Designing a minibinder against NAD(+)--rifampin ADP-ribosyltransferase

The target is NAD(+)--rifampin ADP-ribosyltransferase, a bacterial enzyme that inactivates the antibiotic rifampin.

Target sequence: MTYASAATGPYYHGTGAQLAVGDLLAPGFGSNFADRALAHIYFSGTLDAATWGCELAKGEGRERIYIVEPTGPFEDDPNLTDKKFPGNPTASYRSRAPLRIVGEVSTWEPHPPERLAEMKAHLARMEAEGGAEIID

Starting binder, 88 residues long: NPVLDKLKEIIDELEDVFAEIVKEQNLEKFQERVDELVEELEEIVEEVEEDEDLSEEEKRKTKFGIYKFRLYFQMNLTAFERQIRENQ

A model of the two together, with the target as the first chain:
């Protein structure tokens, strides 16, 4: 599904990076994989998906969730929104155009530690199998 | 291949159960079935590793697919759990 940049939010981006209102997040910024040349920047319409984004982020930065605005057209994230998960419960999106930081979420409900540990294990196993390419 | 057929069945059932959860707006009713299928999905990794007909590359790709599905299934499940809670 493809959307115009004027579509309503709120939209979120979870990361460990420290950013300021007005900053632009270009494609490839804040990748949770070691890939540098991602063609899209990823974001969500749900806080829960953004929470995974900051919780699974690599590096030692503090967990942060920003409120973002897409600056161009965007589409459903094909990794999370194919026929397998009707209705796009995560509201996951990607764009070839940068996102603009317009605010920061001050509080959110973190995922339980056991669930987070399981998710980190799955991500590590995907990387170990050498096929860590996402649909980009 | 019987192992891959079994894997497909497990994934299809998880997708069907997820669709029922969404339709009925009720995770609790299906939680035990989800837990059973997730356990089967985790156990089948060993069957993939031990299969004599799959190449090493086929085994790697299959295991990657299992872990990727498990990761994304969990993300969708927690997003929906929160949605249900907020609508009550």
């Amino acid at each position: 599904m493809t959307y115009a940049s004027a579509a309503t939010g709120p939209y979120y981006h979870g990361t460990g990076a420290q950013l300021a209102v007005g900053d632009l997040l270009a494609p490839g910024f804040g990748s949770n994989f070691a890939d540098r040349a991602l063609a899209h920047i990823y974001f969500s319409g749900t806080l829960d998906a953004a929470t995974w984004g900051c919780e699974l982020a690599k590096g030692e930065g503090r967990e942060r969730i920003y409120i973002v605005e897409p600056t161009g057209p965007f589409e459903d994230d094909p990794n999370l929104t194919d026929k397998k998960f009707p209705g796009n419960p995560t509201a996951s999106y990607r764009s070839r155009a940068p996102l603009r930081i317009v605010g920061e979420v001050s509080t959110w409900e973190p995922h339980p530690p056991e669930r987070l540990a399981e998710m980190k294990a799955h991500l590590a196993r995907m990387e170990a199998e050498g096929g860590a390419e996402i649909i980009d | 291949n019987p192992v891959l057929d079994k894997l497909k069945e497990i994934i299809d059932e998880l997708e069907d159960v997820f669709a029922e959860i969404v339709k009925e707006q009720n995770l609790e009713k299906f939680q035990e079935r989800v837990d059973e299928l997730v356990e089967e999905l985790e156990e089948i990794v060993e069957e993939v590793e031990e299969d004599e007909d799959l190449s090493e590359e086929e085994k790697r790709k299959t295991k990657f697919g299992i872990y990727k599905f498990r990761l994304y299934f969990q993300m969708n499940l927690t997003a929906f759990e929160r949605q249900i809670r907020e609508n009550q």

The target's site combines hydrophobic residues, including Trp52, Leu80, Phe85, Met119 and Met126, with charged ones such as Asp48, Glu109 and Glu129. The binder meets it mainly through helix 3. Every structure here is modelled, and every effect on binding comes from computation rather than experiment. Each candidate adds mutations to the reference, the best binder so far.

Is the candidate with p.Phe73Leu and p.Asn76Lys predicted to improve on the starting binder? No, it is a step backward. Both helix 3 residues originally rest against target Phe85, whereas neither replacement keeps a steady contact. The binder shifts and helix 1 loses contacts too, suggesting that this patch helps position it.

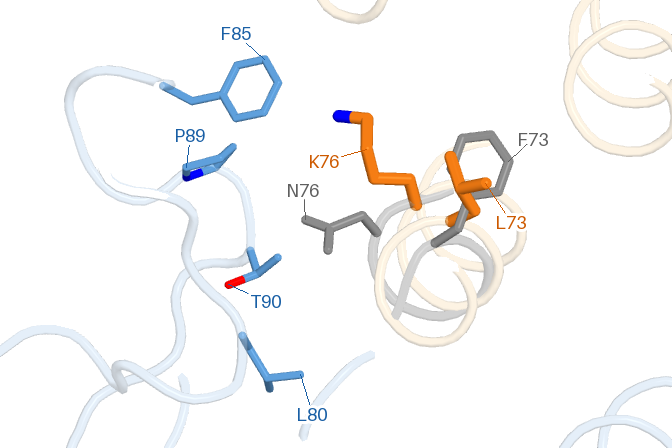
Close-up of p.Phe73Leu and p.Asn76Lys with target Leu80, Phe85, Pro89 and Thr90, showing old side chains in gray, new ones in orange and target residues in blue. Only one of the repeated predictions is pictured each time, with dashes for its possible hydrogen bonds; only those that persist from model to model count as bonds in the text.

Are p.Phe73Val and p.Arg82Asn bad news for predicted binding? Yes, they are. Binder Val73 still touches target Phe85. Late in helix 3, however, Asn82 trades arginine's salt bridges with target Asp48 and Glu109 for a hydrogen bond to Asp48. The lost charge pairing is a plausible cause, though the mutations are not separated.

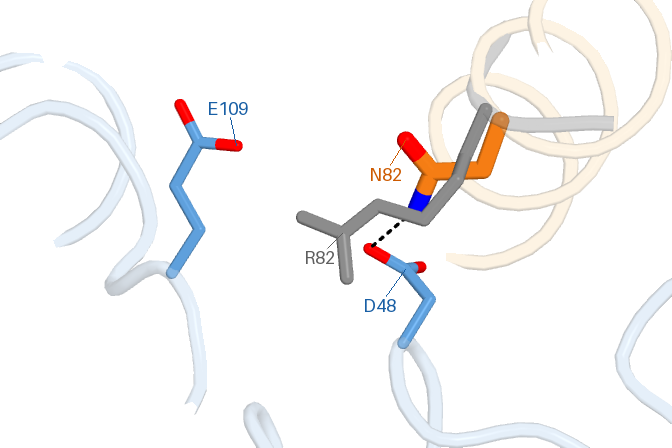
Close-up of p.Arg82Asn with target Asp48 and Glu109.

Is modelled binding worse or better with p.Phe64Arg and p.Leu71Phe? Better. In helix 3, Leu71 touches only target Met119, while the larger Phe71 also reaches target Phe33, Leu56, His122, Leu123 and Met126. Binder Arg64 gives up phenylalanine's contact with target Met126, but hydrogen-bonds to the target backbone at Glu129 and Gly131 and forms a salt bridge with Glu133. Fuller hydrophobic packing, the polar contacts or both may explain the gain. Both mutations carry forward into the new reference.

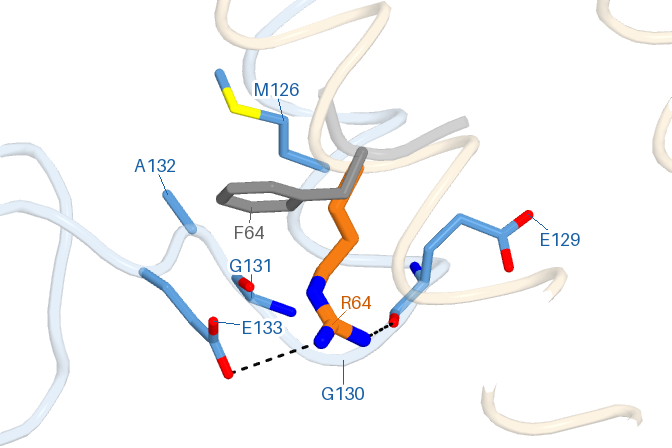
Close-up of p.Phe64Arg with target Met126 and Glu129 through Glu133.

Do p.Ala19Met and p.Tyr67Met bring stronger predicted binding than the reference has? No, it weakens greatly. Met19 in helix 1 reaches target Pro86, which alanine does not, and Met67 in helix 3 keeps tyrosine's partners, target Arg125 and Met126. These contacts do not explain the loss.

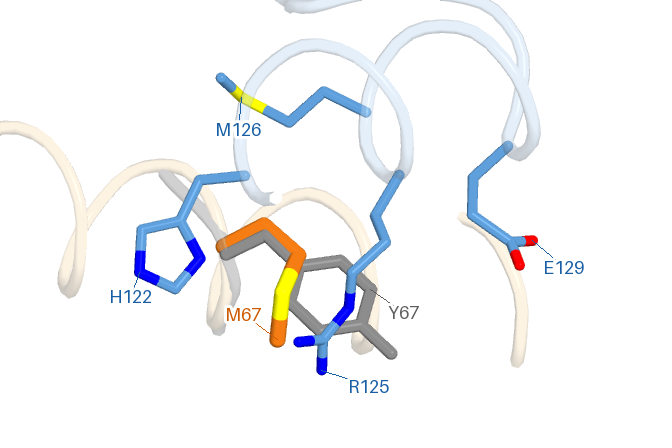
Close-up of p.Tyr67Met with target His122, Arg125, Met126 and Glu129.

Would p.Arg64Tyr with p.Thr78Gln be expected to improve on the reference? No, this is a setback. Binder Tyr64 still hydrogen-bonds to the target backbone but lacks arginine's salt bridge with target Glu133. In helix 3, Gln78 exchanges threonine's contact with target Trp52 for contacts with target His111 and Arg115. Either trade could be responsible.

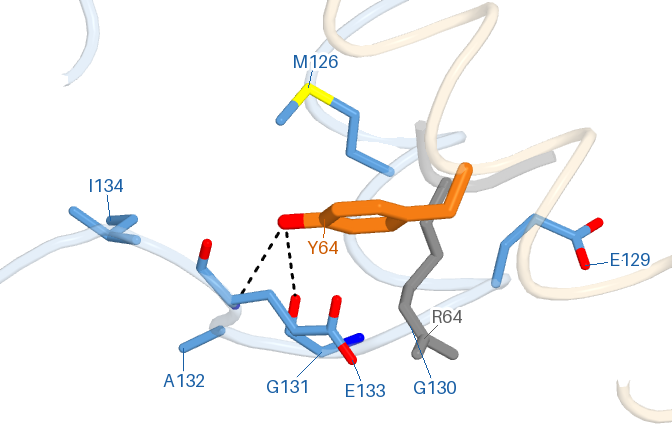
Close-up of p.Arg64Tyr with target Met126 and Glu129 through Ile134.

Is p.Asn1Gly bad news for computed binding? No, it is neither good nor bad, and the reference stays. Neither residue at the binder's flexible-looking start makes steady contact with the target, which fits the nearly unchanged result.

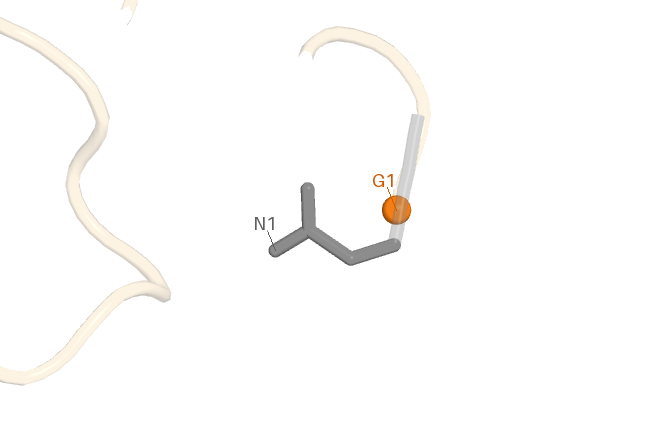
Close-up of p.Asn1Gly, with no target residue near enough to draw.

Does predicted binding get worse or better with p.Met75Asp? Much worse. Met75 in helix 3 nestles against target Trp52, Leu80 and Met119. Aspartate loses that packing and puts a negative charge near target Asp48, probably adding repulsion to the cost of placing a charge in a greasy patch.

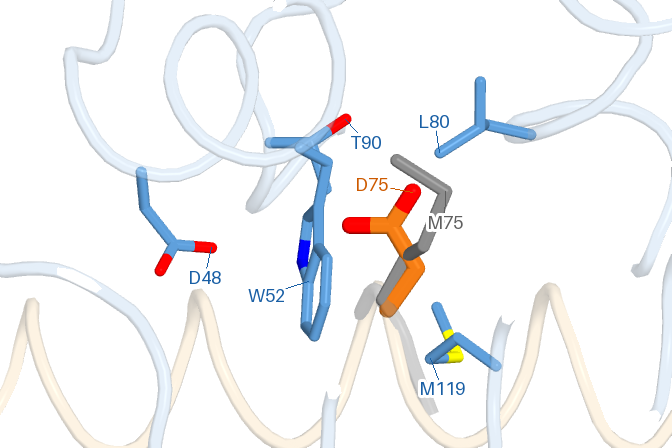
Close-up of p.Met75Asp with target Asp48, Trp52, Leu80 and Met119.

Does p.Arg82Met strengthen modelled binding? No, it weakens it. Binder Arg82 forms salt bridges with target Asp48 and Glu109 and hydrogen-bonds to the latter's backbone, while methionine only grazes Asp48. This single mutation suggests that a long chain cannot stand in for arginine's charged tip.

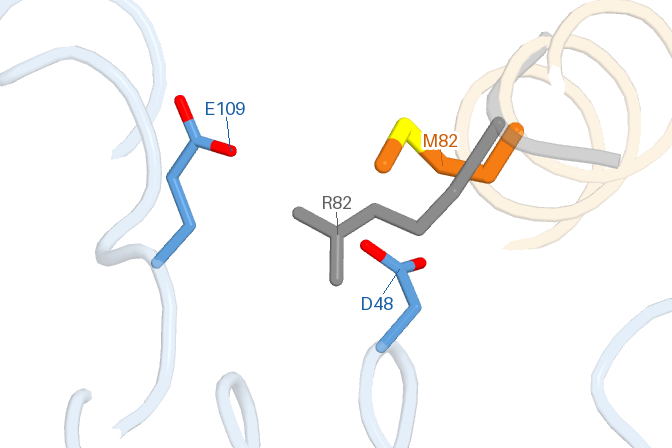
Close-up of p.Arg82Met with target Asp48 and Glu109.

Is the candidate with p.Lys68Pro and p.Ala79Leu a predicted improvement? No, it is a large step backward. In the reference, binder Lys68 contacts target Met126 and the backbone of Glu133, while binder Ala79 sits against target Pro89 and Thr90. The candidate cannot be placed reliably, so its contacts are unknown. Proline may disrupt helix 3, and leucine may crowd its neighbours.

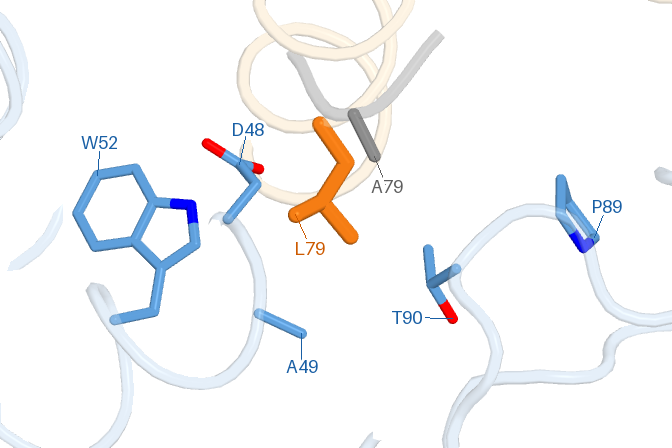
Close-up of p.Ala79Leu with target Asp48, Trp52, Pro89 and Thr90.

Do p.Arg60Asn and p.Tyr67Met spell trouble for predicted binding? Yes, serious trouble. Position 60 in helix 3 only brushes target Glu129 with either residue, and binder Met67 retains target Arg125 and Met126. Binder Lys68 and Gln74 lose some packing. A second large loss involving Met67 casts suspicion on removing the ring, without isolating that change.

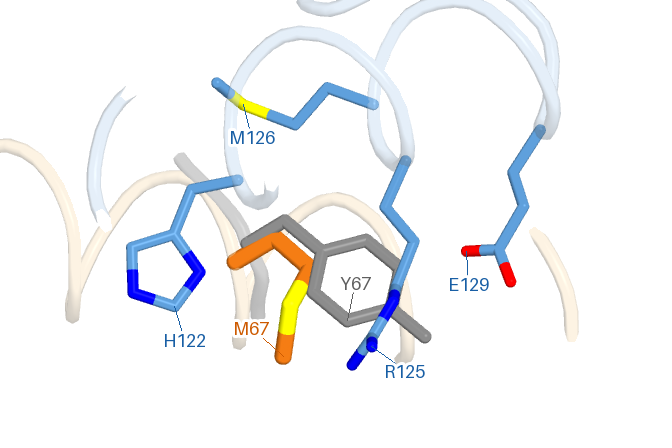
Close-up of p.Tyr67Met with target His122, Arg125, Met126 and Glu129.

Is binding expected to be worse or better with p.Lys63Gln and p.Lys68Phe? Far worse. In helix 3, Gln63 loses lysine's salt bridge with target Glu129. Binder Phe68 adds contacts with target Asn79 and Ile134 but forfeits the hydrogen bond to the backbone of target Glu133. Extra packing apparently cannot make up for two lysines beside this acidic stretch.

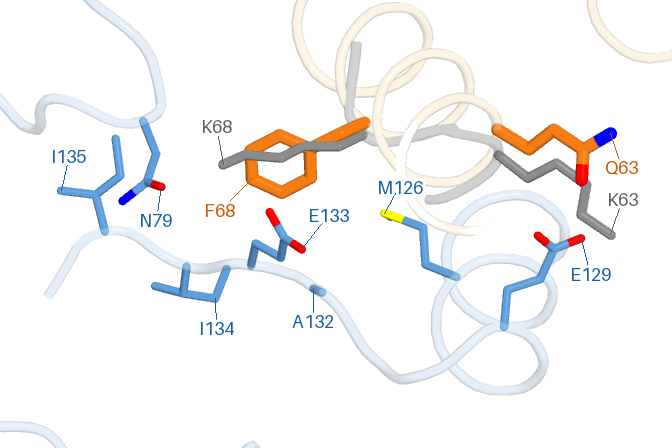
Close-up of p.Lys63Gln and p.Lys68Phe with target Asn79, Met126, Glu129, Glu133 and Ile134.

Do p.Glu15Ala and p.Arg64Tyr yield stronger computed binding? No, it weakens. Ala15 in helix 1 touches target Lys84, where the reference's glutamate has no steady contact. Binder Tyr64 gains target Met126 but again lacks the salt bridge to target Glu133, hinting that arginine suits this position better.

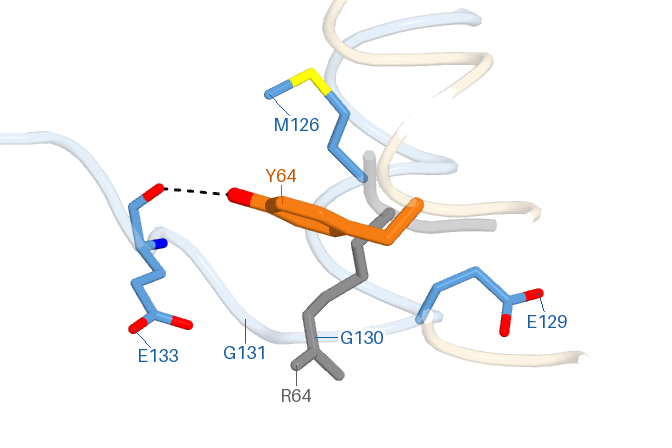
Close-up of p.Arg64Tyr with target Met126, Glu129, Gly131 and Glu133.

Is p.Tyr67Ile predicted to outdo the reference? No, it falls far behind. Binder Ile67 keeps target Arg125 and Met126 and adds His122, while binder Lys63, Arg64 and Lys68 each lose a packing contact. A flat ring may fit this surface better than isoleucine, whose branching also suits helices less well.

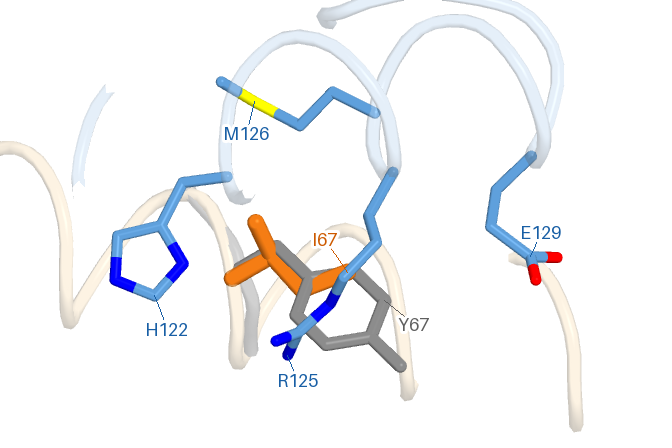
Close-up of p.Tyr67Ile with target His122, Arg125, Met126 and Glu129.

Are p.Tyr67Met and p.Ala79Glu bad news for modelled binding? Yes, very bad. Binder Met67 touches target His122 as well as tyrosine's partners, but again offers no ring. Binder Glu79 loses alanine's contact with target Pro89 and brings a like charge close to target Asp48. Both changes could contribute.

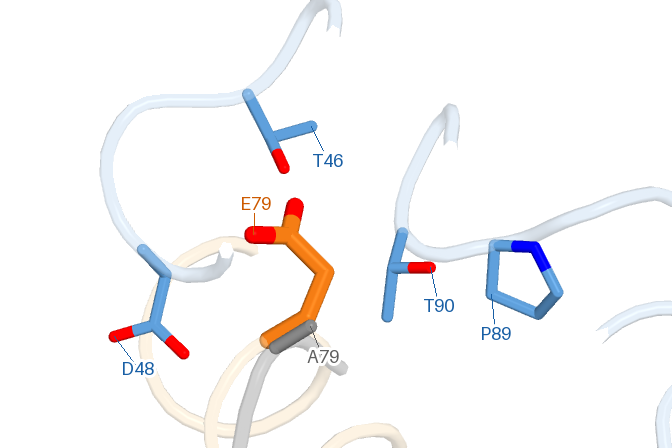
Close-up of p.Ala79Glu with target Thr46, Asp48, Pro89 and Thr90.

Do p.Ala79Met and p.Gln83Arg make predicted binding worse or better? Worse. Binder Met79 spreads over target Asp48, Ala49, Trp52 and Thr90 but loses the backbone hydrogen bond that alanine makes to Asp48. Late in helix 3, Arg83 hydrogen-bonds to the backbone of target Pro89, which glutamine scarcely reaches. Bulk at binder position 79 may prevent a close fit.

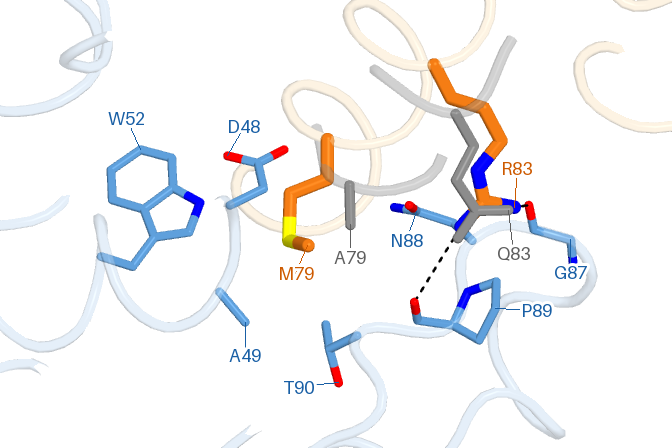
Close-up of p.Ala79Met and p.Gln83Arg with target Asp48, Trp52, Pro89 and Thr90.

Does p.Lys68Asp lead to tighter predicted binding? No, binding weakens. Binder Asp68 still touches target Met126 but loses lysine's hydrogen bond to the backbone of target Glu133. A short, negative side chain seems poorly suited to reaching this acidic loop.

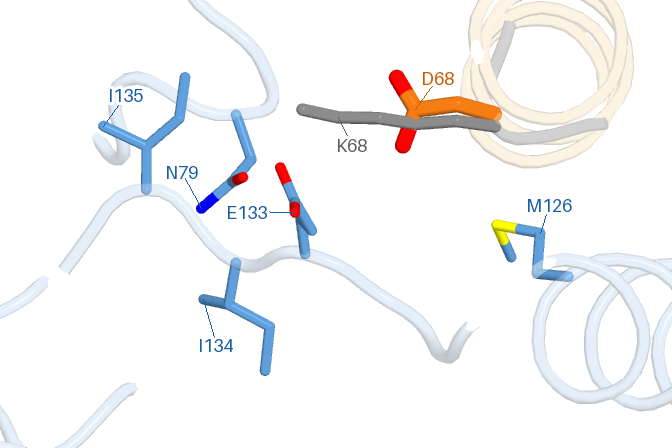
Close-up of p.Lys68Asp with target Asn79, Met126, Glu133 and Ile134.

Is p.Tyr67Phe expected to improve on the reference? Yes, and it is kept. Binder Phe67 drops tyrosine's hydroxyl while holding a ring against target Arg125 and Met126, and Glu42 in helix 2 gains a salt bridge with target Arg125. The ring therefore seems to be the useful part, and removing the hydroxyl may help that bridge form.

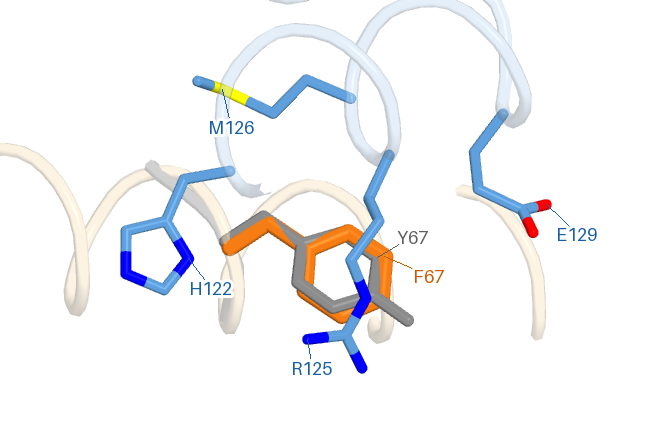
Close-up of p.Tyr67Phe with target His122, Arg125, Met126 and Glu129.

The best design overall combines p.Phe64Arg, p.Tyr67Phe and p.Leu71Phe. It is predicted to bind far better than the starting binder, and its interface is modelled with confidence.

Final sequence: NPVLDKLKEIIDELEDVFAEIVKEQNLEKFQERVDELVEELEEIVEEVEEDEDLSEEEKRKTKRGIFKFRFYFQMNLTAFERQIRENQ

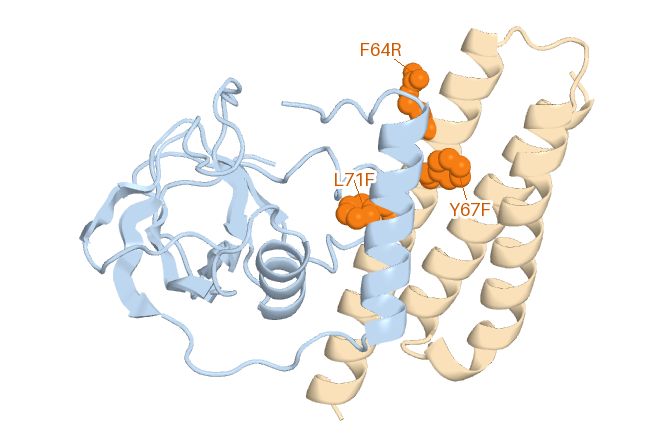
The whole final complex, with the target pale blue, the binder pale orange and the side chains that differ from the start as orange spheres.

The predictions favor a binder whose helix 3 has a hydrophobic middle: Phe67 against target Arg125 and Met126, Phe71 among target Leu56, Met119 and Leu123, and Met75 against target Trp52 and Leu80. They favor positive side chains on either side, with binder Lys68 reaching the target backbone at Glu133 and binder Arg82 pairing with target Asp48 and Glu109. Support for binder Phe71, for positive Lys63 and Arg64, for small Ala79, and for Phe73 and Asn76 beside target Phe85 comes only from paired mutations, so it is less certain. On the binder, the predictions argue against acids near target Asp48 or Glu133, proline within helix 3, bulk at position 79 and loss of the aromatic ring at position 67.